The target was a histidine phosphatase family protein from a Dehalococcoidia bacterium.

Target sequence: MRLFLVRHGQSTYNRDGLGLGREDPPLTDLGLRQTVAAVERLAGERVDRILASPLERAAAIARGLADRTGAPLETREELIEMDVGETEGLPFREMRERFPAFIEAWRAPDPADVVMPGGESLAQVAARLEPLAAELHTFPDEDTVVAVSHNFVVRLLICRLLDLEVAAFRAFSLDLASVSTLSLRAGQASVRTLNNRCHLPADPNTGA

Starting nanobody, numbered sequentially along the chain: EVQLVESGGGLVQAGGSLRLSCVASGIDISRYLMAWYRQPPGNERDWVATIVFTTLRYADSVKGRFTVSRDNAKNTLYLQMNSLEPEDTATYYCWDDKNDIWGQGTLVTVSS

All structures and outcomes described here were computed, and none was verified by experiment.

The binder bearing Y32R, in CDR1, was predicted to perform much like the starting sequence. The tyrosine had rested against the target's E40, whereas the arginine found no lasting partner, despite its complementary charge. A hydrogen bond from binder T55 to target E56 also disappeared. Neither contact appeared essential, and the substitution was not kept.

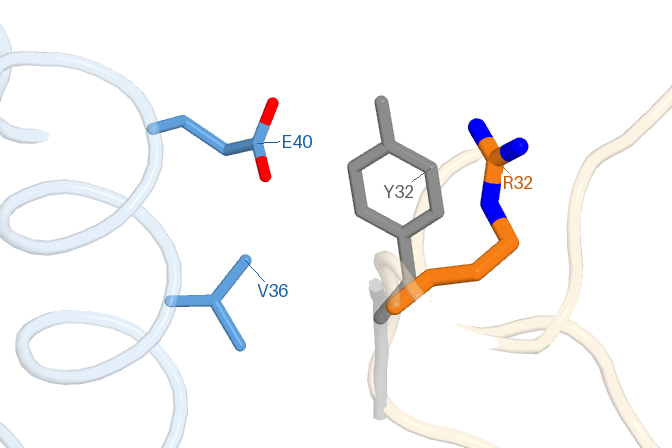
Y32R near target V36 and E40, with the old side chain in gray, the new one in orange and target residues in blue, as in all the close-ups. Each close-up shows one of several predicted models, with close polar atoms joined by dashes; the text counts only contacts that most of the models share.

When the binder took on R57Q, in CDR2, the predicted result was an improvement in binding. The arginine had formed a salt bridge with target D29 and a hydrogen bond to the backbone of L27, in a target loop. Glutamine gave up the salt bridge but preserved the hydrogen bond and settled against target L32. Elsewhere, binder T55 gained a hydrogen bond to target R63, and binder Y32 drew away from E40. A shorter, neutral side chain seemed to suit this site better than a charged one, and the mutant became the parent sequence.

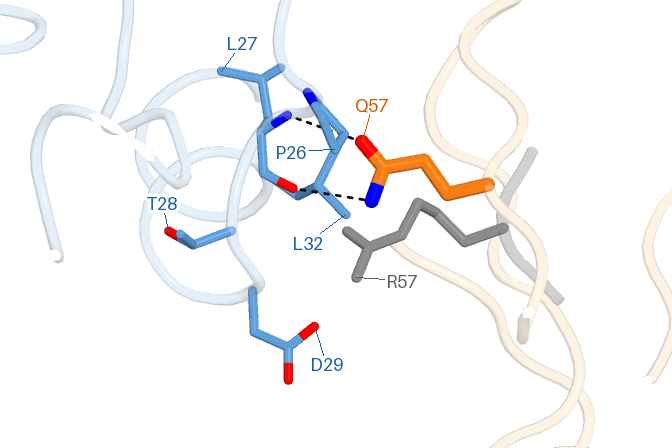
R57Q beside target P26, L27, T28, D29 and L32.

For Y32D, F53Y and T54S together, the model expected binding to rise. Binder F53 had lain against target T35, V36, V39 and G64. Tyrosine retained all but T35, reached R68 and added a hydrogen bond to E40, as its hydroxyl allows. At binder position 54, serine exchanged the threonine's hydrogen bond to target R63 for backbone and side-chain bonds to D67. Binder position 32, which had only grazed V36, made no stable contact as aspartate. Nearby, binder R31 lost its salt bridge with E40, and T55 came to rest on target A60. The new CDR2 hydrogen bonds offered a plausible explanation, although no single substitution could be credited. All three were carried forward.

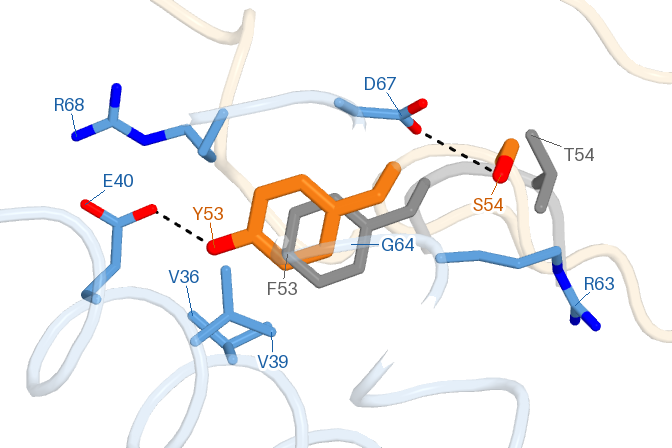
F53Y and T54S among target V36, V39, E40, R63, G64, D67 and R68.

Introducing Y53M led to looser predicted binding. Methionine covered much the same helical patch of the target as the original phenylalanine, but lacked the tyrosine's hydrogen bond to E40 and its contact with R68. Binder S54 also traded a hydrogen bond to D67 for one to R63. Hydrophobic bulk alone was apparently insufficient here, and tyrosine was retained.

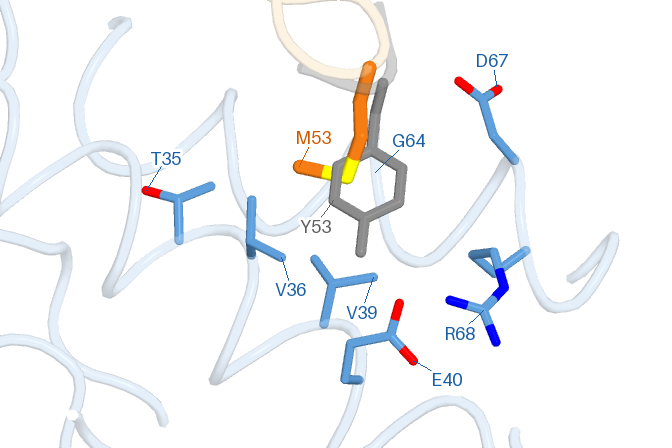
Y53M with target T35, V36, V39, E40, G64, D67 and R68.

With L33I and S54P, the binder was predicted to bind the target far less avidly. In CDR1, isoleucine extended the leucine's contact with target L32 to R33 and V36. Proline, which has neither a backbone NH nor a hydroxyl, leaned on target R63 and lost the serine's bonds to D67. Binder Y53 was meanwhile drawn away from V36, V39 and E40. The lost contacts pointed to proline disturbing CDR2, though this mutant did not separate the two substitutions. Both were dropped.

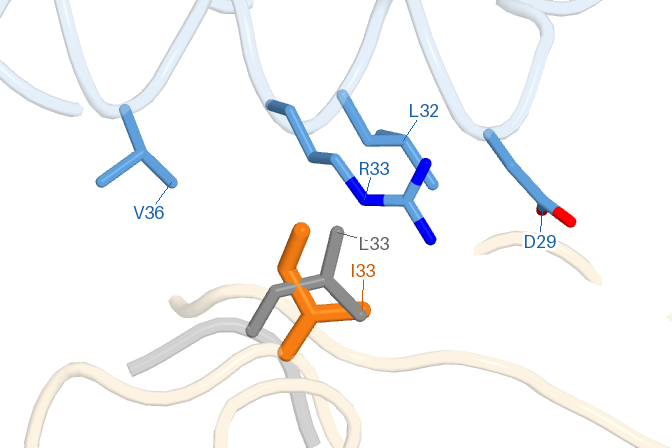
L33I facing target D29, L32, R33 and V36.

The binder bearing L33F, T55N and W95Y underperformed the parent sequence in the model. Phenylalanine added target D29 and R33 to the contact with L32. Asparagine preserved the threonine's interactions with target A60 and R63 and bonded to the A60 backbone as well. In CDR3, W95 had only brushed target R33, and tyrosine made no persistent contact. Binder Q57 lost its hold on L32, while V52 shifted from V36 to L32. These mixed changes did not clearly explain the decline, and the mutant was discarded.

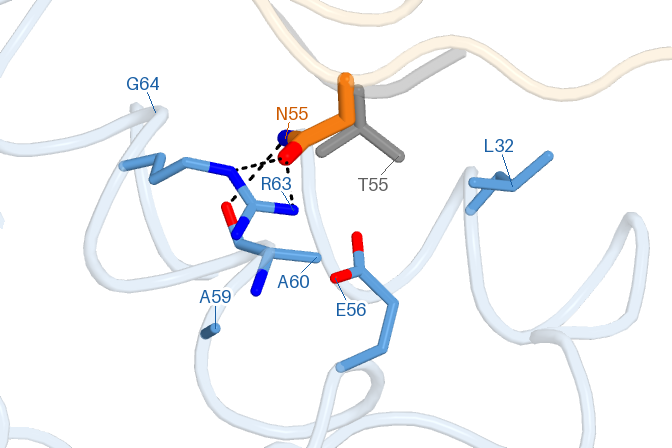
T55N with target L32, E56, A59, A60, R63 and G64.

When the binder took on L33S and Y53N, the predicted result was a severe loss of binding. The model could no longer place it on the target with confidence, so no new contacts could be assigned. Small polar side chains had replaced both the leucine lying on target L32 and the ring covering V36, V39 and G64, which probably removed too much of the hydrophobic interface. Neither substitution was kept.

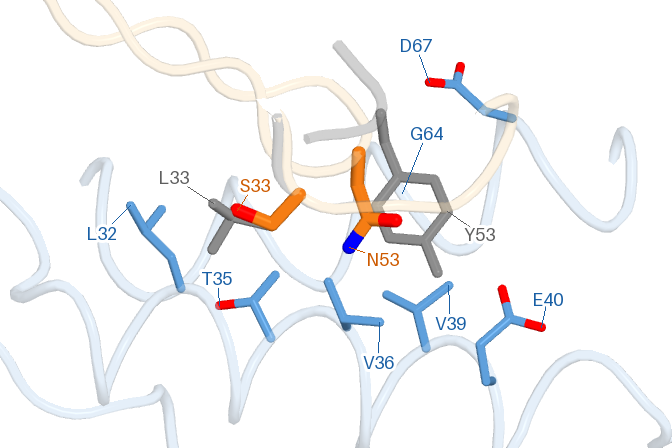
Y53N and L33S, laid onto the parent's pose, with target L32, T35, V36, V39, E40, G64 and D67.

For the reversion Q57R, the model expected binding to fall steeply. Arginine still touched target L32, but it lost the glutamine's hydrogen bond to the L27 backbone and did not recover its original salt bridge with D29. With CDR2 altered, it may have been burying part of a charged side chain without compensation. Glutamine stayed, now favored over arginine in two backgrounds.

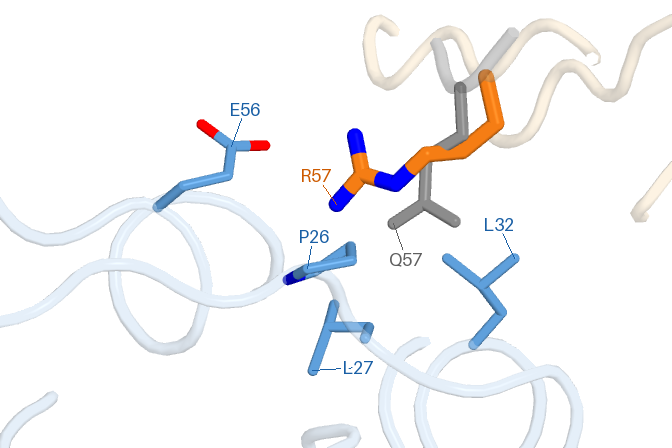
Q57R near target P26, L27, L32 and E56.

Introducing D97Y, in CDR3, left predicted binding about steady. The aspartate had both packed against target R33 and formed a salt bridge with it, and tyrosine kept only the packing. Binder R31 gained a salt bridge with target D67, while S54 lost a hydrogen bond to the same residue. The charge pair with R33 thus seemed replaceable, but the exchange offered no advantage and was not adopted.

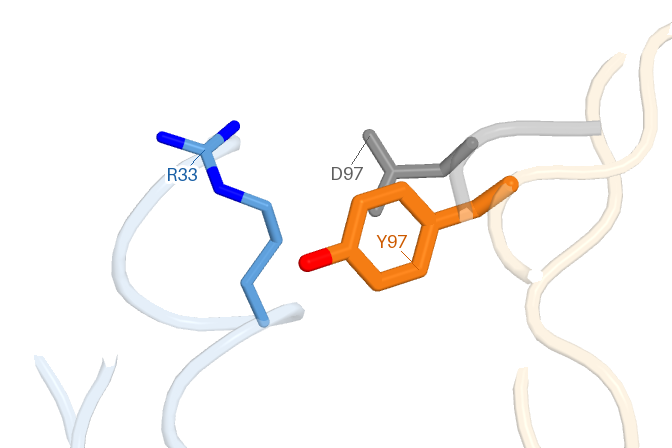
D97Y next to target R33.

With T55I, the binder was predicted to bind less avidly. Isoleucine is branched like threonine and still sat on target A60, but without a hydroxyl it gave up the hydrogen bond to R63. Binder D97 also ceased to pack against target R33. The result suggested that position 55 benefited from a small polar group beside R63, and threonine was retained.

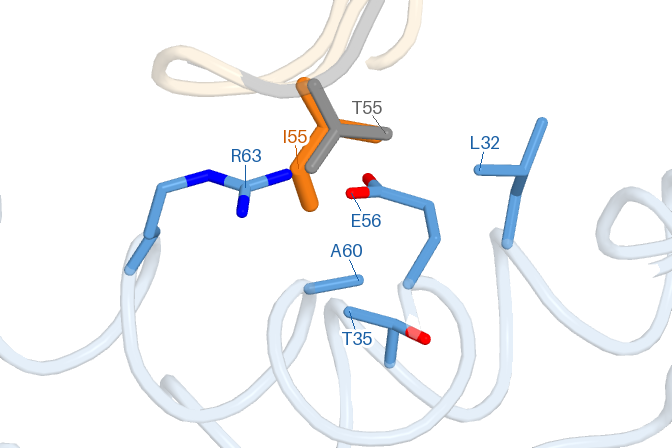
T55I with target L32, T35, E56, A60 and R63.

The binder bearing both Y53F and Q57R was predicted to fall far short of the parent sequence, and no reliable binding mode emerged. Phenylalanine removed the hydroxyl that had engaged target E40, while arginine displaced the glutamine bonded to L27. Since Q57R had been very damaging alone, the cost of losing the hydroxyl could not be judged. Both reversions were rejected.

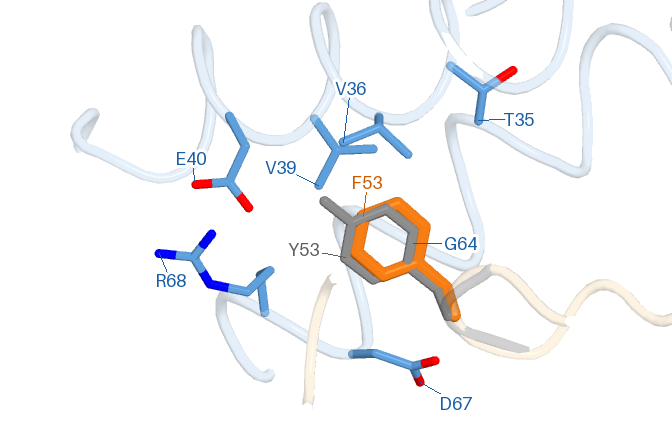
Y53F among target T35, V36, V39, E40, G64, D67 and R68.

When the binder took on R31E, Y53I and D97S, the predicted result was a large loss of binding, again with an uncertain placement. Glutamate might in principle have complemented target R68, which the arginine had lain against. However, the mutant also gave up the ring at position 53, with its bond to E40, and the salt bridge to target R33. The decline was consistent with a need for tyrosine at 53 but could not be assigned to one substitution, and none was kept.

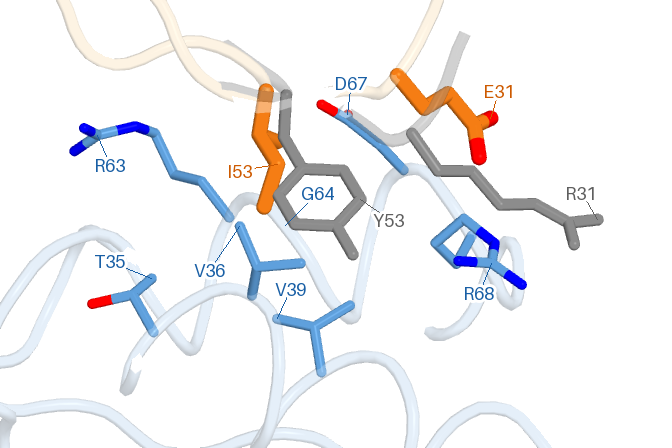
Y53I and R31E with target T35, V36, V39, R63, G64, D67 and R68.

For R31Y, in CDR1, the model expected binding to rise. The arginine had packed against target R68, bringing two positive charges close together. Tyrosine maintained the packing without the like charge, and aromatic rings generally sit well against arginine. Binder S54 also gained contact with target R63, while V52 lost contact with V36. Relief of repulsion was the likeliest explanation, and this mutant became the parent sequence.

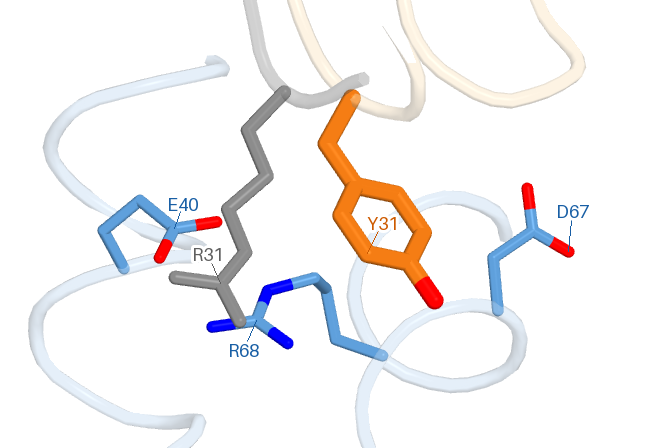
R31Y near target E40, D67 and R68.

Introducing L33Y, T55N and D97T led to much looser predicted binding. Tyrosine spread from target L32 onto D29 and R33 and formed a hydrogen bond to D29. Asparagine stayed on target A60 but this time made no bond to R63, and threonine at 97 scarcely reached R33, where aspartate had formed a salt bridge. The loss of both arginine interactions may have outweighed the gains in CDR1. The mutant was set aside.

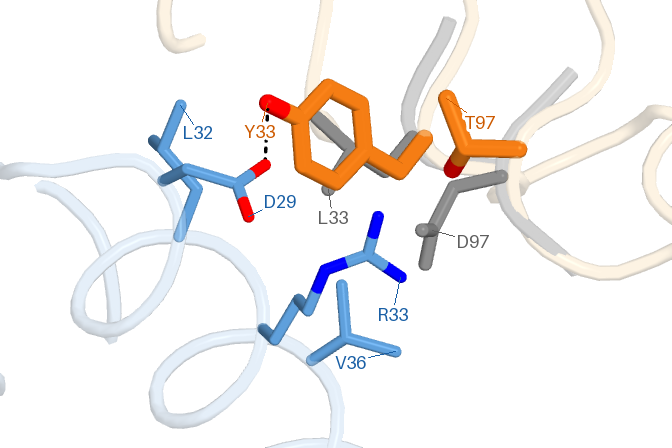
L33Y and D97T with target D29, L32, R33 and V36.

With L33F alone, the binder was predicted to bind about as before. The ring again reached target D29 and R33 in addition to L32, and binder V52 gained contact with L32 as S54 lost it with R63. Extra bulk directed toward D29 was therefore tolerated but brought no benefit, so leucine remained. This also hinted that T55N or W95Y lay behind the decline of the earlier mutant containing L33F.

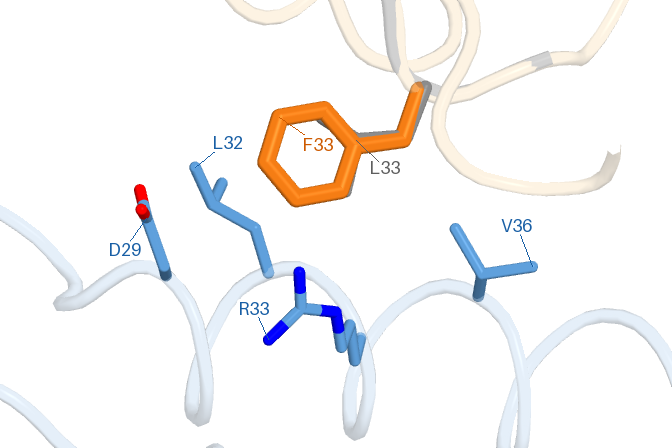
L33F facing target D29, L32, R33 and V36.

The binder bearing L33I and L56T was predicted to outperform the parent sequence. Where leucine had touched only target L32, isoleucine lay along the helix across L32, R33 and V36. Binder position 56, in CDR2, had no stable contact with the target before or after, and S54 lost its packing on R63. The closer fit of isoleucine was the more evident explanation, although an indirect effect of L56T could not be excluded. The result also supported proline as the cause of the decline with L33I and S54P. Both L33I and L56T were carried forward.

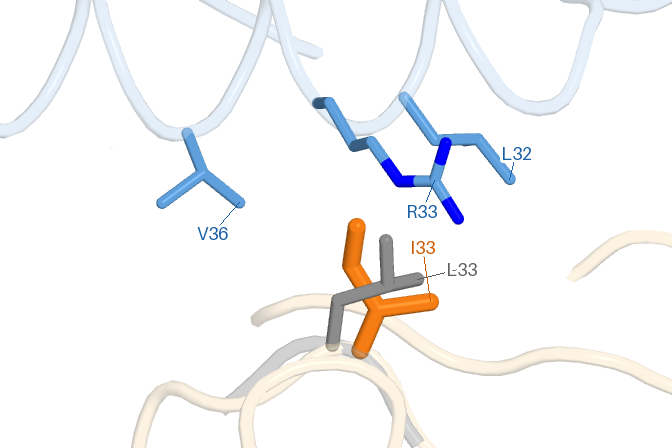
L33I against target L32, R33 and V36.

When the binder took on I33V, the predicted result was a loss of binding. Valine, shorter by one carbon, kept target L32 but no longer reached R33 or V36. New packing of binder T50 on L32 and D97 on R33 did not make up the difference. Branching near the backbone was apparently not enough without the length of isoleucine, which was retained.

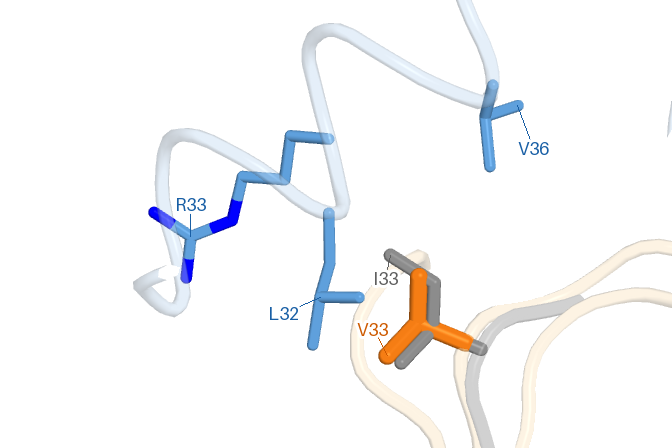
I33V with target L32, R33 and V36.

The best design overall was the mutant that had acquired L33I and L56T. Relative to the starting nanobody it carried R31Y, Y32D, L33I, F53Y, T54S, L56T and R57Q. It was predicted to bind far better, and its interface was modelled with confidence.

Final sequence: EVQLVESGGGLVQAGGSLRLSCVASGIDISYDIMAWYRQPPGNERDWVATIVYSTTQYADSVKGRFTVSRDNAKNTLYLQMNSLEPEDTATYYCWDDKNDIWGQGTLVTVSS

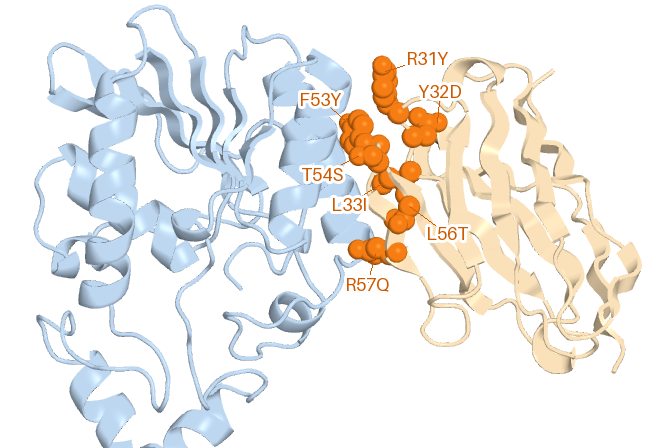
The whole final complex, with the target in pale blue, the binder in pale orange and the side chains that differ from the start as orange spheres.

Taken together, the predictions favored a binder that covered the target's helical face with well-fitted hydrophobic side chains and surrounded them with neutral hydrogen-bonding groups. CDR2 carried most of the interface. It called for tyrosine at 53, to cover target V36, V39 and G64 and bond to E40; serine at 54, for D67; threonine at 55, for A60 and R63; and glutamine at 57, against P26 and the L27 backbone. In CDR1, the model preferred isoleucine at 33, spanning target L32, R33 and V36, and an uncharged ring at 31, against R68. Aspartate at 97 paired with target R33, although tyrosine served about as well, and binder positions 32 and 56 made no lasting contact. The predictions argued against arginine at 31 or 57, non-aromatic residues at 53, shortening the side chain at 33 and removing the hydroxyl at 55, and, less directly, against proline at 54.